Q: What is the target, and where is the binder meant to sit?

A: It is a DUF6894 domain-containing protein from Nitrobacteraceae. The modelled site combines a helix face, neighbouring strand residues and several largely polar loops.

Q: Here is the target sequence: MPRYFFHVHNVEPSIDTQGEELPDDEAAWREATSYAGALFKDIDGRFRPGQEWSLEVMNETRKPIFFIHVGSRRKK

And here is the starting binder, a nanobody: QLQLVESGGGLVQAGGSMRLSCAASGTSTILSIGWHRQAPGKQRELVAKIWNGLPLYDDSVKGRFTISRDNTKNTVYLQMNSLKVEDTAVYYCAALAIGGLLHYYWGQGTQVTVSS

Co-folded model of the target and the binder:
């Protein structure tokens, strides 16, 4: 099975050095959305306007294939 | 896999200071790590965490507690100053980490008792 890597970017990157074997890119996308949800829940309501973070999925050849960006801003 | 081991708890007088340590070991990459506490008869609540490099604090401890991380030792610290009796609780190290799968990990807890 192909191996996928899930990197998280904010002030500093958190690099997934192990990766996870998944059947295909569609499975990797589903995992990425699940991980992004868990990360957002873990901030426990303390995400401030103007902050942002992202999750990047790389395939086994180390090429980025998916990117999830979570941004925020104060209006006015 | 990740294991979290707390240390540094104990008895301290109100107004005093204490530093908690949490040593993390294992192969997982830590995305978020910090401290929760549970006082008798209360729910476990967030104290402070480093969420993807960003320090976050509960309002009840802002200005008194400082969280920091030593990446070379894979250890997170909670410096607690101006301690109050209401800070008495079991303090748990907790982390969200990835290493094949995304998991939430908890330590066994360390007791902090603040006497008046």
């Amino acid at each position: 099975m192909p191996r996928y890597f899930f990197h998280v970017h904010n002030v500093e990157p958190s690099i997934d050095t192990q990766g996870e074997e998944l059947p295909d890119d569609e499975a990797a996308w589903r995992e990425a959305t699940s991980y992004a949800g868990a990360l957002f829940k873990d901030i426990d309501g303390r995400f401030r306007p103007g902050q942002e973070w992202s999750l990047e999925v790389m395939n086994e050849t180390r090429k980025p294939i998916f990117f999830i960006h979570v941004g925020s801003r104060r209006k006015k | 896999q990740l294991q979290l081991v707390e240390s540094g708890g104990g008895l301290v007088q109100a107004g005093g200071s204490m530093r908690l340590s949490c040593a993390a070991s294992g192969t997982s990459t830590i995305l978020s790590i910090g401290w929760h506490r549970q006082a008798p008869g209360k729910q476990r609540e967030l104290v402070a965490k480093i969420w993807n490099g960003l320090p976050l604090y509960d309002d009840s401890v802002k200005g008194r507690f400082t969280i920091s991380r030593d990446n070379t030792k894979n250890t997170v610290y909670l410096q607690m100053n101006s301690l109050k009796v209401e800070d008495t609780a079991v303090y748990y190290c907790a982390a969200l980490a990835i290493g094949g799968l995304l998991h939430y990990y908890w330590g066994q807890g360390t007791q902090v008792t603040v006497s008046s």

How do they meet?

A: With each chain numbered sequentially, not by an antibody scheme, the binder's CDR1 loop lies against target Val8, Ser14, Ile15 and Leu39. CDR2 reaches target Asn10, Asp42 and Arg46, while CDR3 covers target Phe6 and Tyr35. All structures and binding outcomes here are computed, not measured.

Q: Tell me whether Asn52→Trp leaves the nanobody binding better or worse than the starting design.

A: Worse, by prediction. Binder Asn52, in CDR2, hydrogen-bonds to target Asn10 and Ser14. Tryptophan may be too bulky beside that loop, but the variant cannot be placed reliably on the target, so this explanation is tentative.

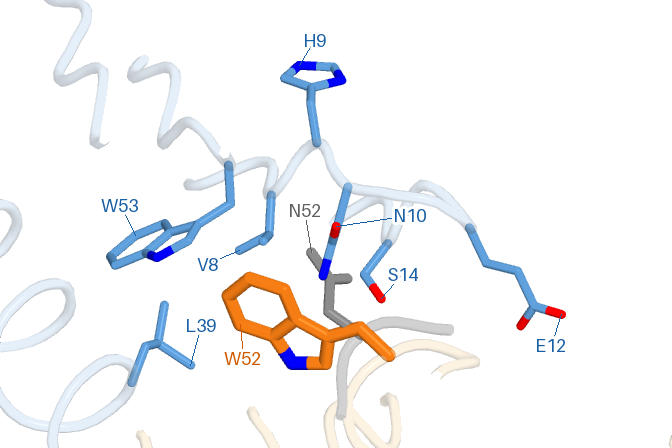
Binder Asn52→Trp, with the old side chain gray, the new one orange and target residues, including Asn10 and Ser14, blue. Dashes in these pictures mark polar contacts in a single prediction; some don't hold up in repeat predictions, and the text doesn't count them.

Q: If Asn52→Gly were made, would you call the result a stronger or weaker binder?

A: Stronger in the prediction, and it becomes the running best. Asparagine's contacts give way to backbone-to-backbone hydrogen bonds with target Val11 and Glu12, while binder Trp51 gains hydrogen bonds to target Asn10 and Asp42. Having no side chain probably lets glycine bring the two backbones together.

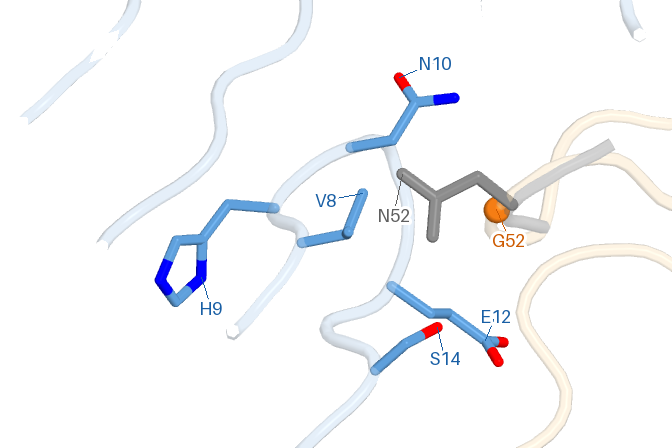
Binder Asn52→Gly beside target Asn10, Glu12 and Ser14.

Q: What's the verdict on Leu102→Ala?

A: Unfavourable, with weaker predicted binding. Binder Leu102, in CDR3, rests against Tyr35 on the target helix, and alanine keeps no lasting contact, presumably because it is too short. In CDR1, Thr27 loses its bond to target Gln18, and Thr29 trades target Ser14 and Ile15 for Asp16.

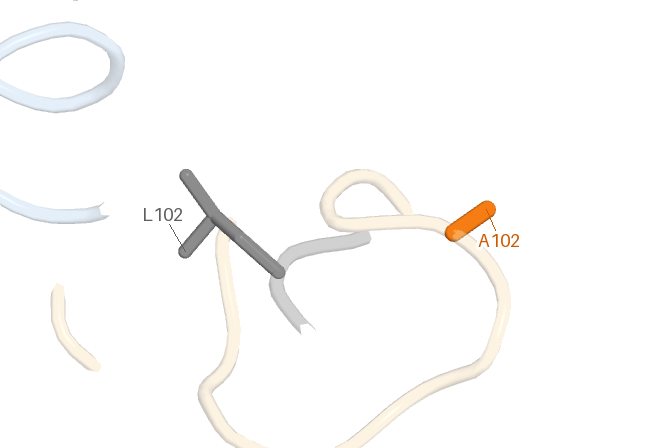
Binder Leu102→Ala, with the old binder overlaid on the new pose and no target residue near enough to draw.

Q: Does the Tyr104→Trp variant retain less affinity than the running best?

A: Yes, it is predicted to retain far less. In the running best, CDR3's Tyr104 only grazes target Asp42, whereas tryptophan presses against it. The larger ring may crowd a carboxylate better served by polar partners. Binder Thr27 and Thr29 also rearrange as in the previous step.

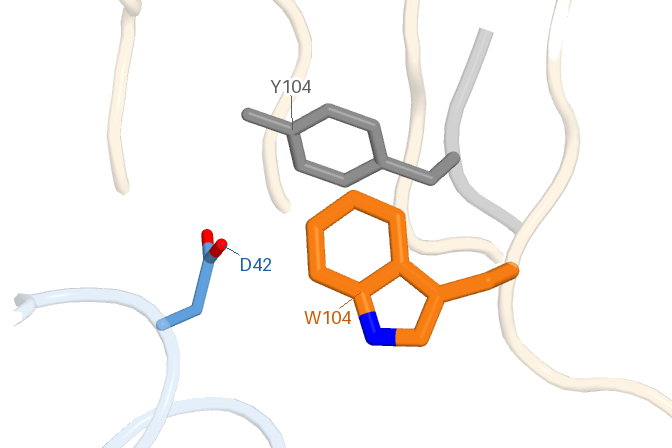
Binder Tyr104→Trp beside target Asp42.

Q: Would you keep the Leu102→Val variant or drop it?

A: Drop it; modelled binding suffers. Valine loses steady contact with target Tyr35, and the same CDR1 rearrangement appears, although binder Leu96 picks up target Ala38. Being hydrophobic seems insufficient here without leucine's reach.

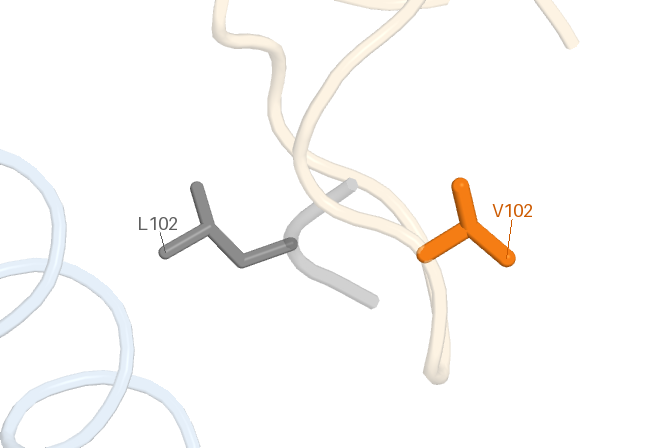
Binder Leu102→Val, with the old binder overlaid on the new pose and no target residue within drawing range.

Q: Tell me whether Leu31→Ile leaves binding better or worse than the running best.

A: Far better, as computed, so it joins Gly52 in the running best. Both side chains at this CDR1 position sit against target Val8 and Leu39. Elsewhere, binder Trp51 gains target Val8 and the backbone of binder Leu102 bonds to target Tyr35, but other contacts disappear. Isoleucine's branching near the backbone may suit this hydrophobic patch, though the contacts don't explain so large a gain.

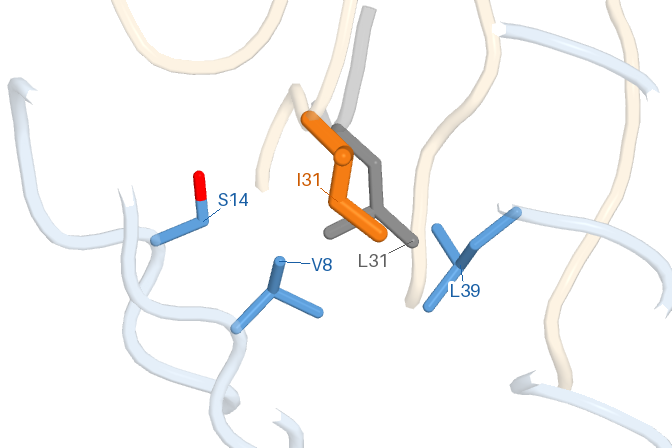
Binder Leu31→Ile beside target Val8, Ser14 and Leu39.

Q: With Gly100→His, would you expect a stronger or weaker binder?

A: Neither; predicted binding is comparable, and the running best keeps glycine. This CDR3 residue's backbone bond to target Gly19 gives way to glancing contacts with target Gln18, Gly19, Glu20 and Tyr35. Binder Leu101 settles against target Glu20, which may offset the loss.

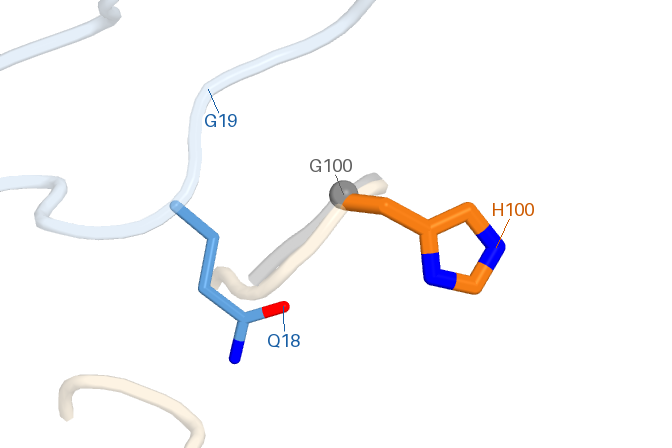
Binder Gly100→His beside target Gln18 and Gly19.

Q: What's the verdict on Lys49→His/Leu101→Trp?

A: Unfavourable, with much weaker computed binding. Lys49 in CDR2 forms a salt bridge with target Asp42 and hydrogen-bonds to its backbone. Histidine, shorter and mostly uncharged, merely leans on it. CDR3 position 101 hardly meets the target with either residue. The lost charge pair is the likelier cause, but neither mutation is tested alone.

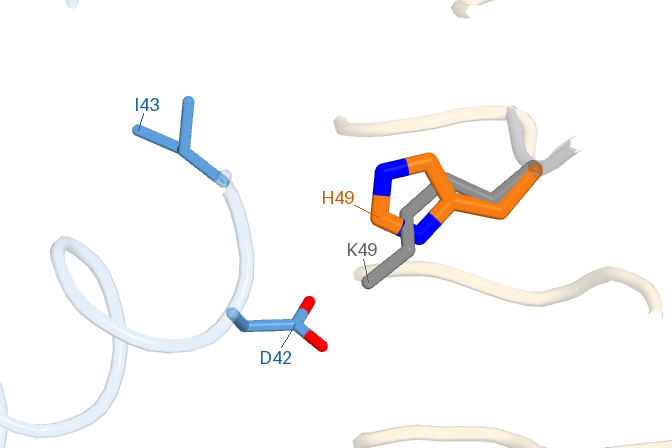
Binder Lys49→His beside target Asp42 and Ile43.

Q: Does the Gly52→Glu variant retain less affinity than the running best?

A: Yes, far less in the model. Glutamate contacts target Val8 and Asn10 and hydrogen-bonds to Ser14, but the backbone bonds to target Val11 and Glu12 vanish. Binder Trp51 also loses its contact with target Val8 and its bond to Asn10. Side-chain contacts apparently cannot replace the close backbone pairing.

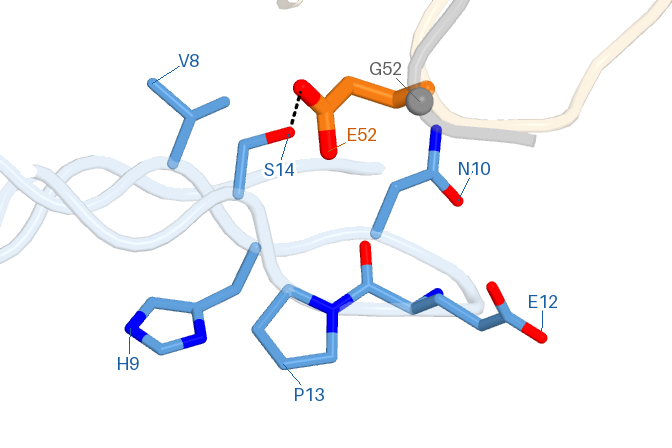
Binder Gly52→Glu beside target Val8, Asn10, Glu12 and Ser14.

Q: Would you keep Thr29→Ile or drop it?

A: Drop it; predicted binding suffers badly. At this CDR1 position, isoleucine still lies against target Ser14 and Ile15, but it has no hydroxyl to bond with the Ile15 backbone. Binder Gly100 also loses its bond to target Gly19. Packing alone seems inadequate beside this exposed backbone.

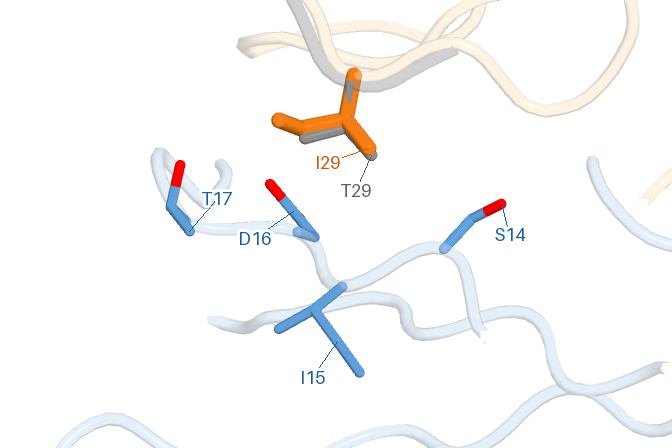
Binder Thr29→Ile beside target Ser14 and Ile15.

Q: Tell me whether Gly53→Lys makes binding better or worse.

A: Far worse, by prediction. Binder Gly53, in CDR2, only brushes target Val11 and Glu12. Lysine contacts both, adding a salt bridge to Glu12 and a backbone bond to target Asn10. However, binder Gly52 loses its bond to target Val11, and binder Trp51 loses target Val8 and its own bond to Asn10. The new charge pair probably cannot repay the disturbance to its neighbours.

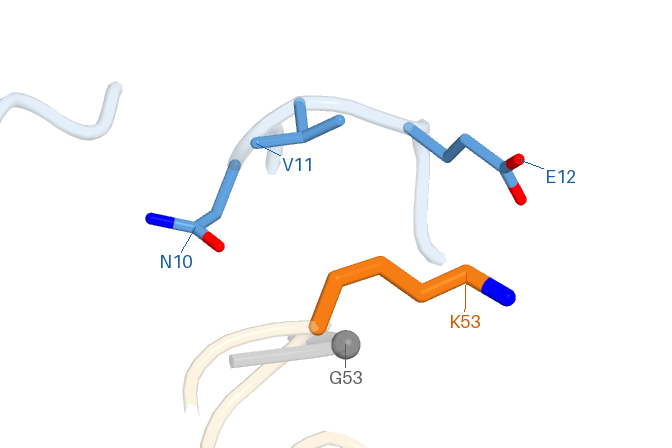
Binder Gly53→Lys beside target Asn10, Val11 and Glu12.

Q: If Thr29→Arg were made, would the binder be stronger or weaker?

A: Much weaker, as modelled. Arginine leaves target Ser14 and Ile15 to form salt bridges with Asp16 and Glu20 and a bond to the Gly19 backbone. The pose shifts, and binder Ile31 and Trp51 both lose target Val8. Reaching those acidic residues may pull the nanobody out of a better fit.

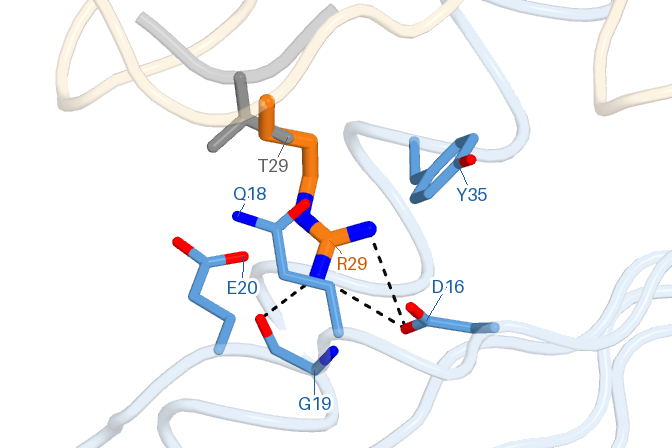
Binder Thr29→Arg beside target Asp16, Gly19 and Glu20, with the old binder overlaid on the new pose.

Q: What's the verdict on Leu56→Val/Leu102→Phe?

A: Unfavourable: expected binding falls sharply. In CDR2, valine keeps target Arg46 but exchanges Phe47 for Ile43. In CDR3, phenylalanine spreads across target Glu31, Ser34 and Tyr35, losing the backbone bond to Tyr35. Binder Trp51 also loses its bond to target Asp42. The ring may fit the helix poorly, but this step cannot separate the two mutations.

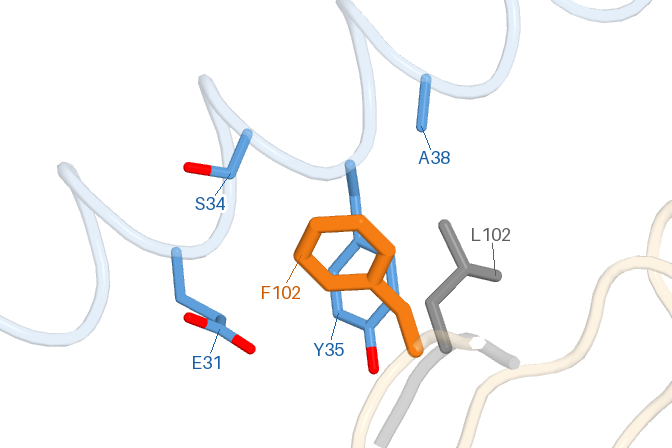
Binder Leu102→Phe beside target Glu31, Ser34, Tyr35 and Ala38.

Q: Does the Thr29→Asn variant retain less affinity than the running best?

A: Yes, its predicted affinity is lower. Asparagine keeps the bond to the target's Ile15 backbone and adds one to Thr17, but loses contact with Ser14. Binder Gly100 again lets go of target Gly19. Preserving the Ile15 bond may be why asparagine costs less than isoleucine or arginine.

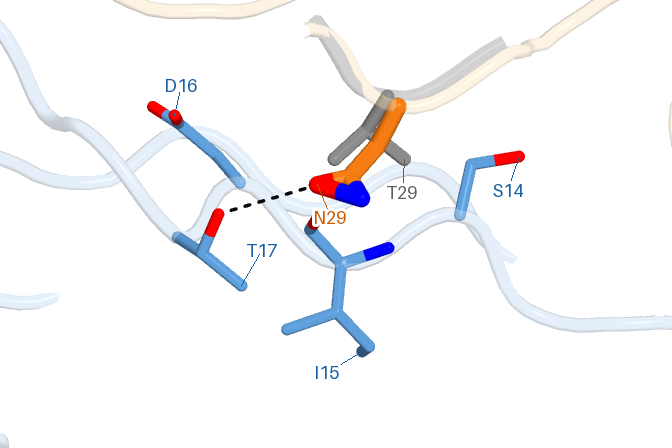
Binder Thr29→Asn beside target Ser14, Ile15 and Thr17.

Q: Would you keep Leu56→Ile/Leu101→Gly or drop it?

A: Keep it; predicted binding improves, and both mutations enter the running best. Binder Ile56 holds target Arg46 while giving up Phe47, and Gly101, like the leucine, only skims target Glu20 and Tyr35. Binder Leu46, Gly52 and Leu96 gain contacts with target Asp44, Asn10 and Leu39 respectively, though Trp51 loses target Val8 and Leu102 its bond to target Tyr35. The loops may settle more comfortably, but neither mutation can take the credit alone.

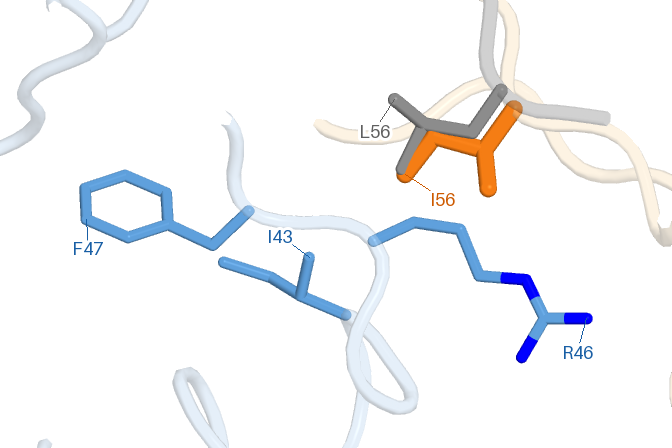
Binder Leu56→Ile beside target Ile43, Arg46 and Phe47.

Q: Tell me whether Gly99→Asp leaves binding better or worse than the running best.

A: Far worse in the prediction. Gly99 in CDR3 lightly touches target Asp16, Gln18 and Gly19, and aspartate only grazes Gln18. Binder Trp51 and Gly52 lose their backbone bonds to target Asn10, and binder Leu96 loses target Leu39. Repulsion from the acidic target loop or reduced backbone freedom could be responsible, though the contacts establish neither.

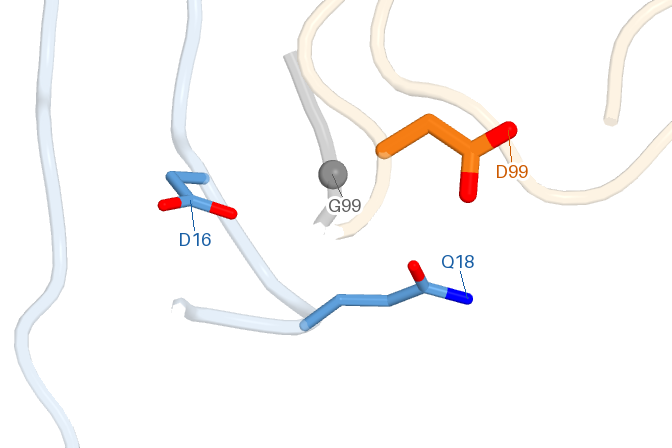
Binder Gly99→Asp beside target Asp16 and Gln18.

Q: If Leu102→Phe were made on its own, would you call the result stronger or weaker?

A: Weaker, as computed. Phenylalanine keeps target Tyr35 and also reaches Val8 and Leu39, but binder Leu46, Gly52 and Leu96 lose their recently gained contacts. Together with alanine and valine, this suggests that the position suits a side chain of leucine's size and shape.

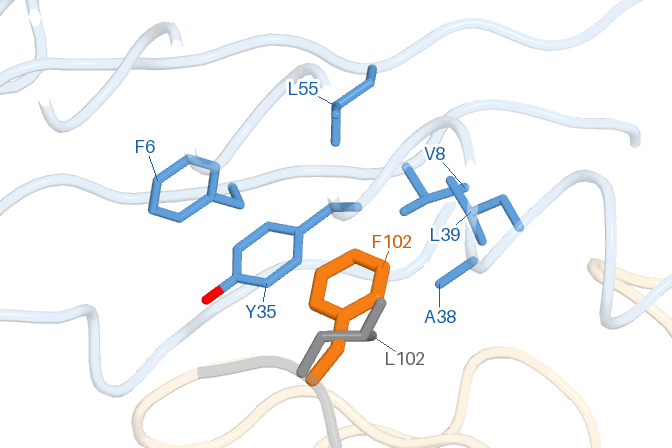
Binder Leu102→Phe beside target Val8, Tyr35 and Leu39.

Q: Which design comes out best overall?

A: The one carrying Leu31→Ile/Asn52→Gly/Leu56→Ile/Leu101→Gly. It is predicted to bind far better than the start, with a confidently modelled interface.

Its sequence is: QLQLVESGGGLVQAGGSMRLSCAASGTSTIISIGWHRQAPGKQRELVAKIWGGLPIYDDSVKGRFTISRDNTKNTVYLQMNSLKVEDTAVYYCAALAIGGGLHYYWGQGTQVTVSS

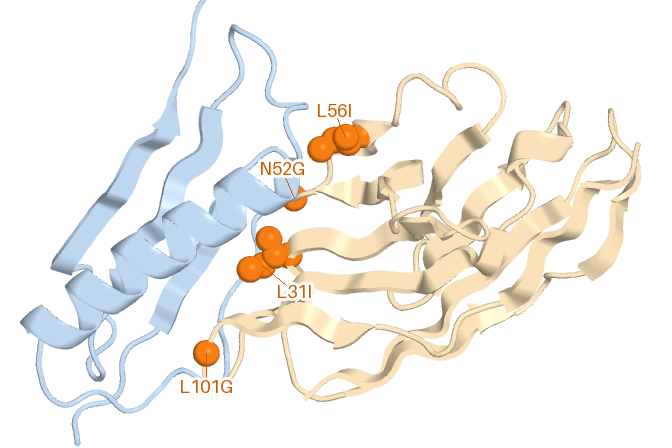
The whole final complex, with the target pale blue, the binder pale orange and side chains that differ from the start as orange spheres.

Q: So what does this target want from a binder?

A: The predictions favour a closely fitted hydrophobic centre. Binder Ile31 sits on target Val8 and Leu39, binder Trp51 on target Leu39, Ile43 and Trp53, binder Leu96 on target Leu39, and binder Ile98 and Leu102 on target Tyr35.

Around that centre, they favour matched polar partners. Binder Lys49 and Ser32 meet target Asp42, and binder Asp58 pairs with target Arg46, with Ile56 alongside. Binder position 29 does best with threonine, whose small side chain bonds to the target's Ile15 backbone. Glycine at binder position 52 allows backbone pairing with target Val11 and Glu12, while position 100 tolerates histidine without benefit.

The predictions disfavour charged replacements for binder glycines 52, 53 and 99, tryptophan at 104, and either shortening Leu102 or making it phenylalanine. Above all, they favour preserving the existing fit over adding a salt bridge or a larger ring that disrupts it.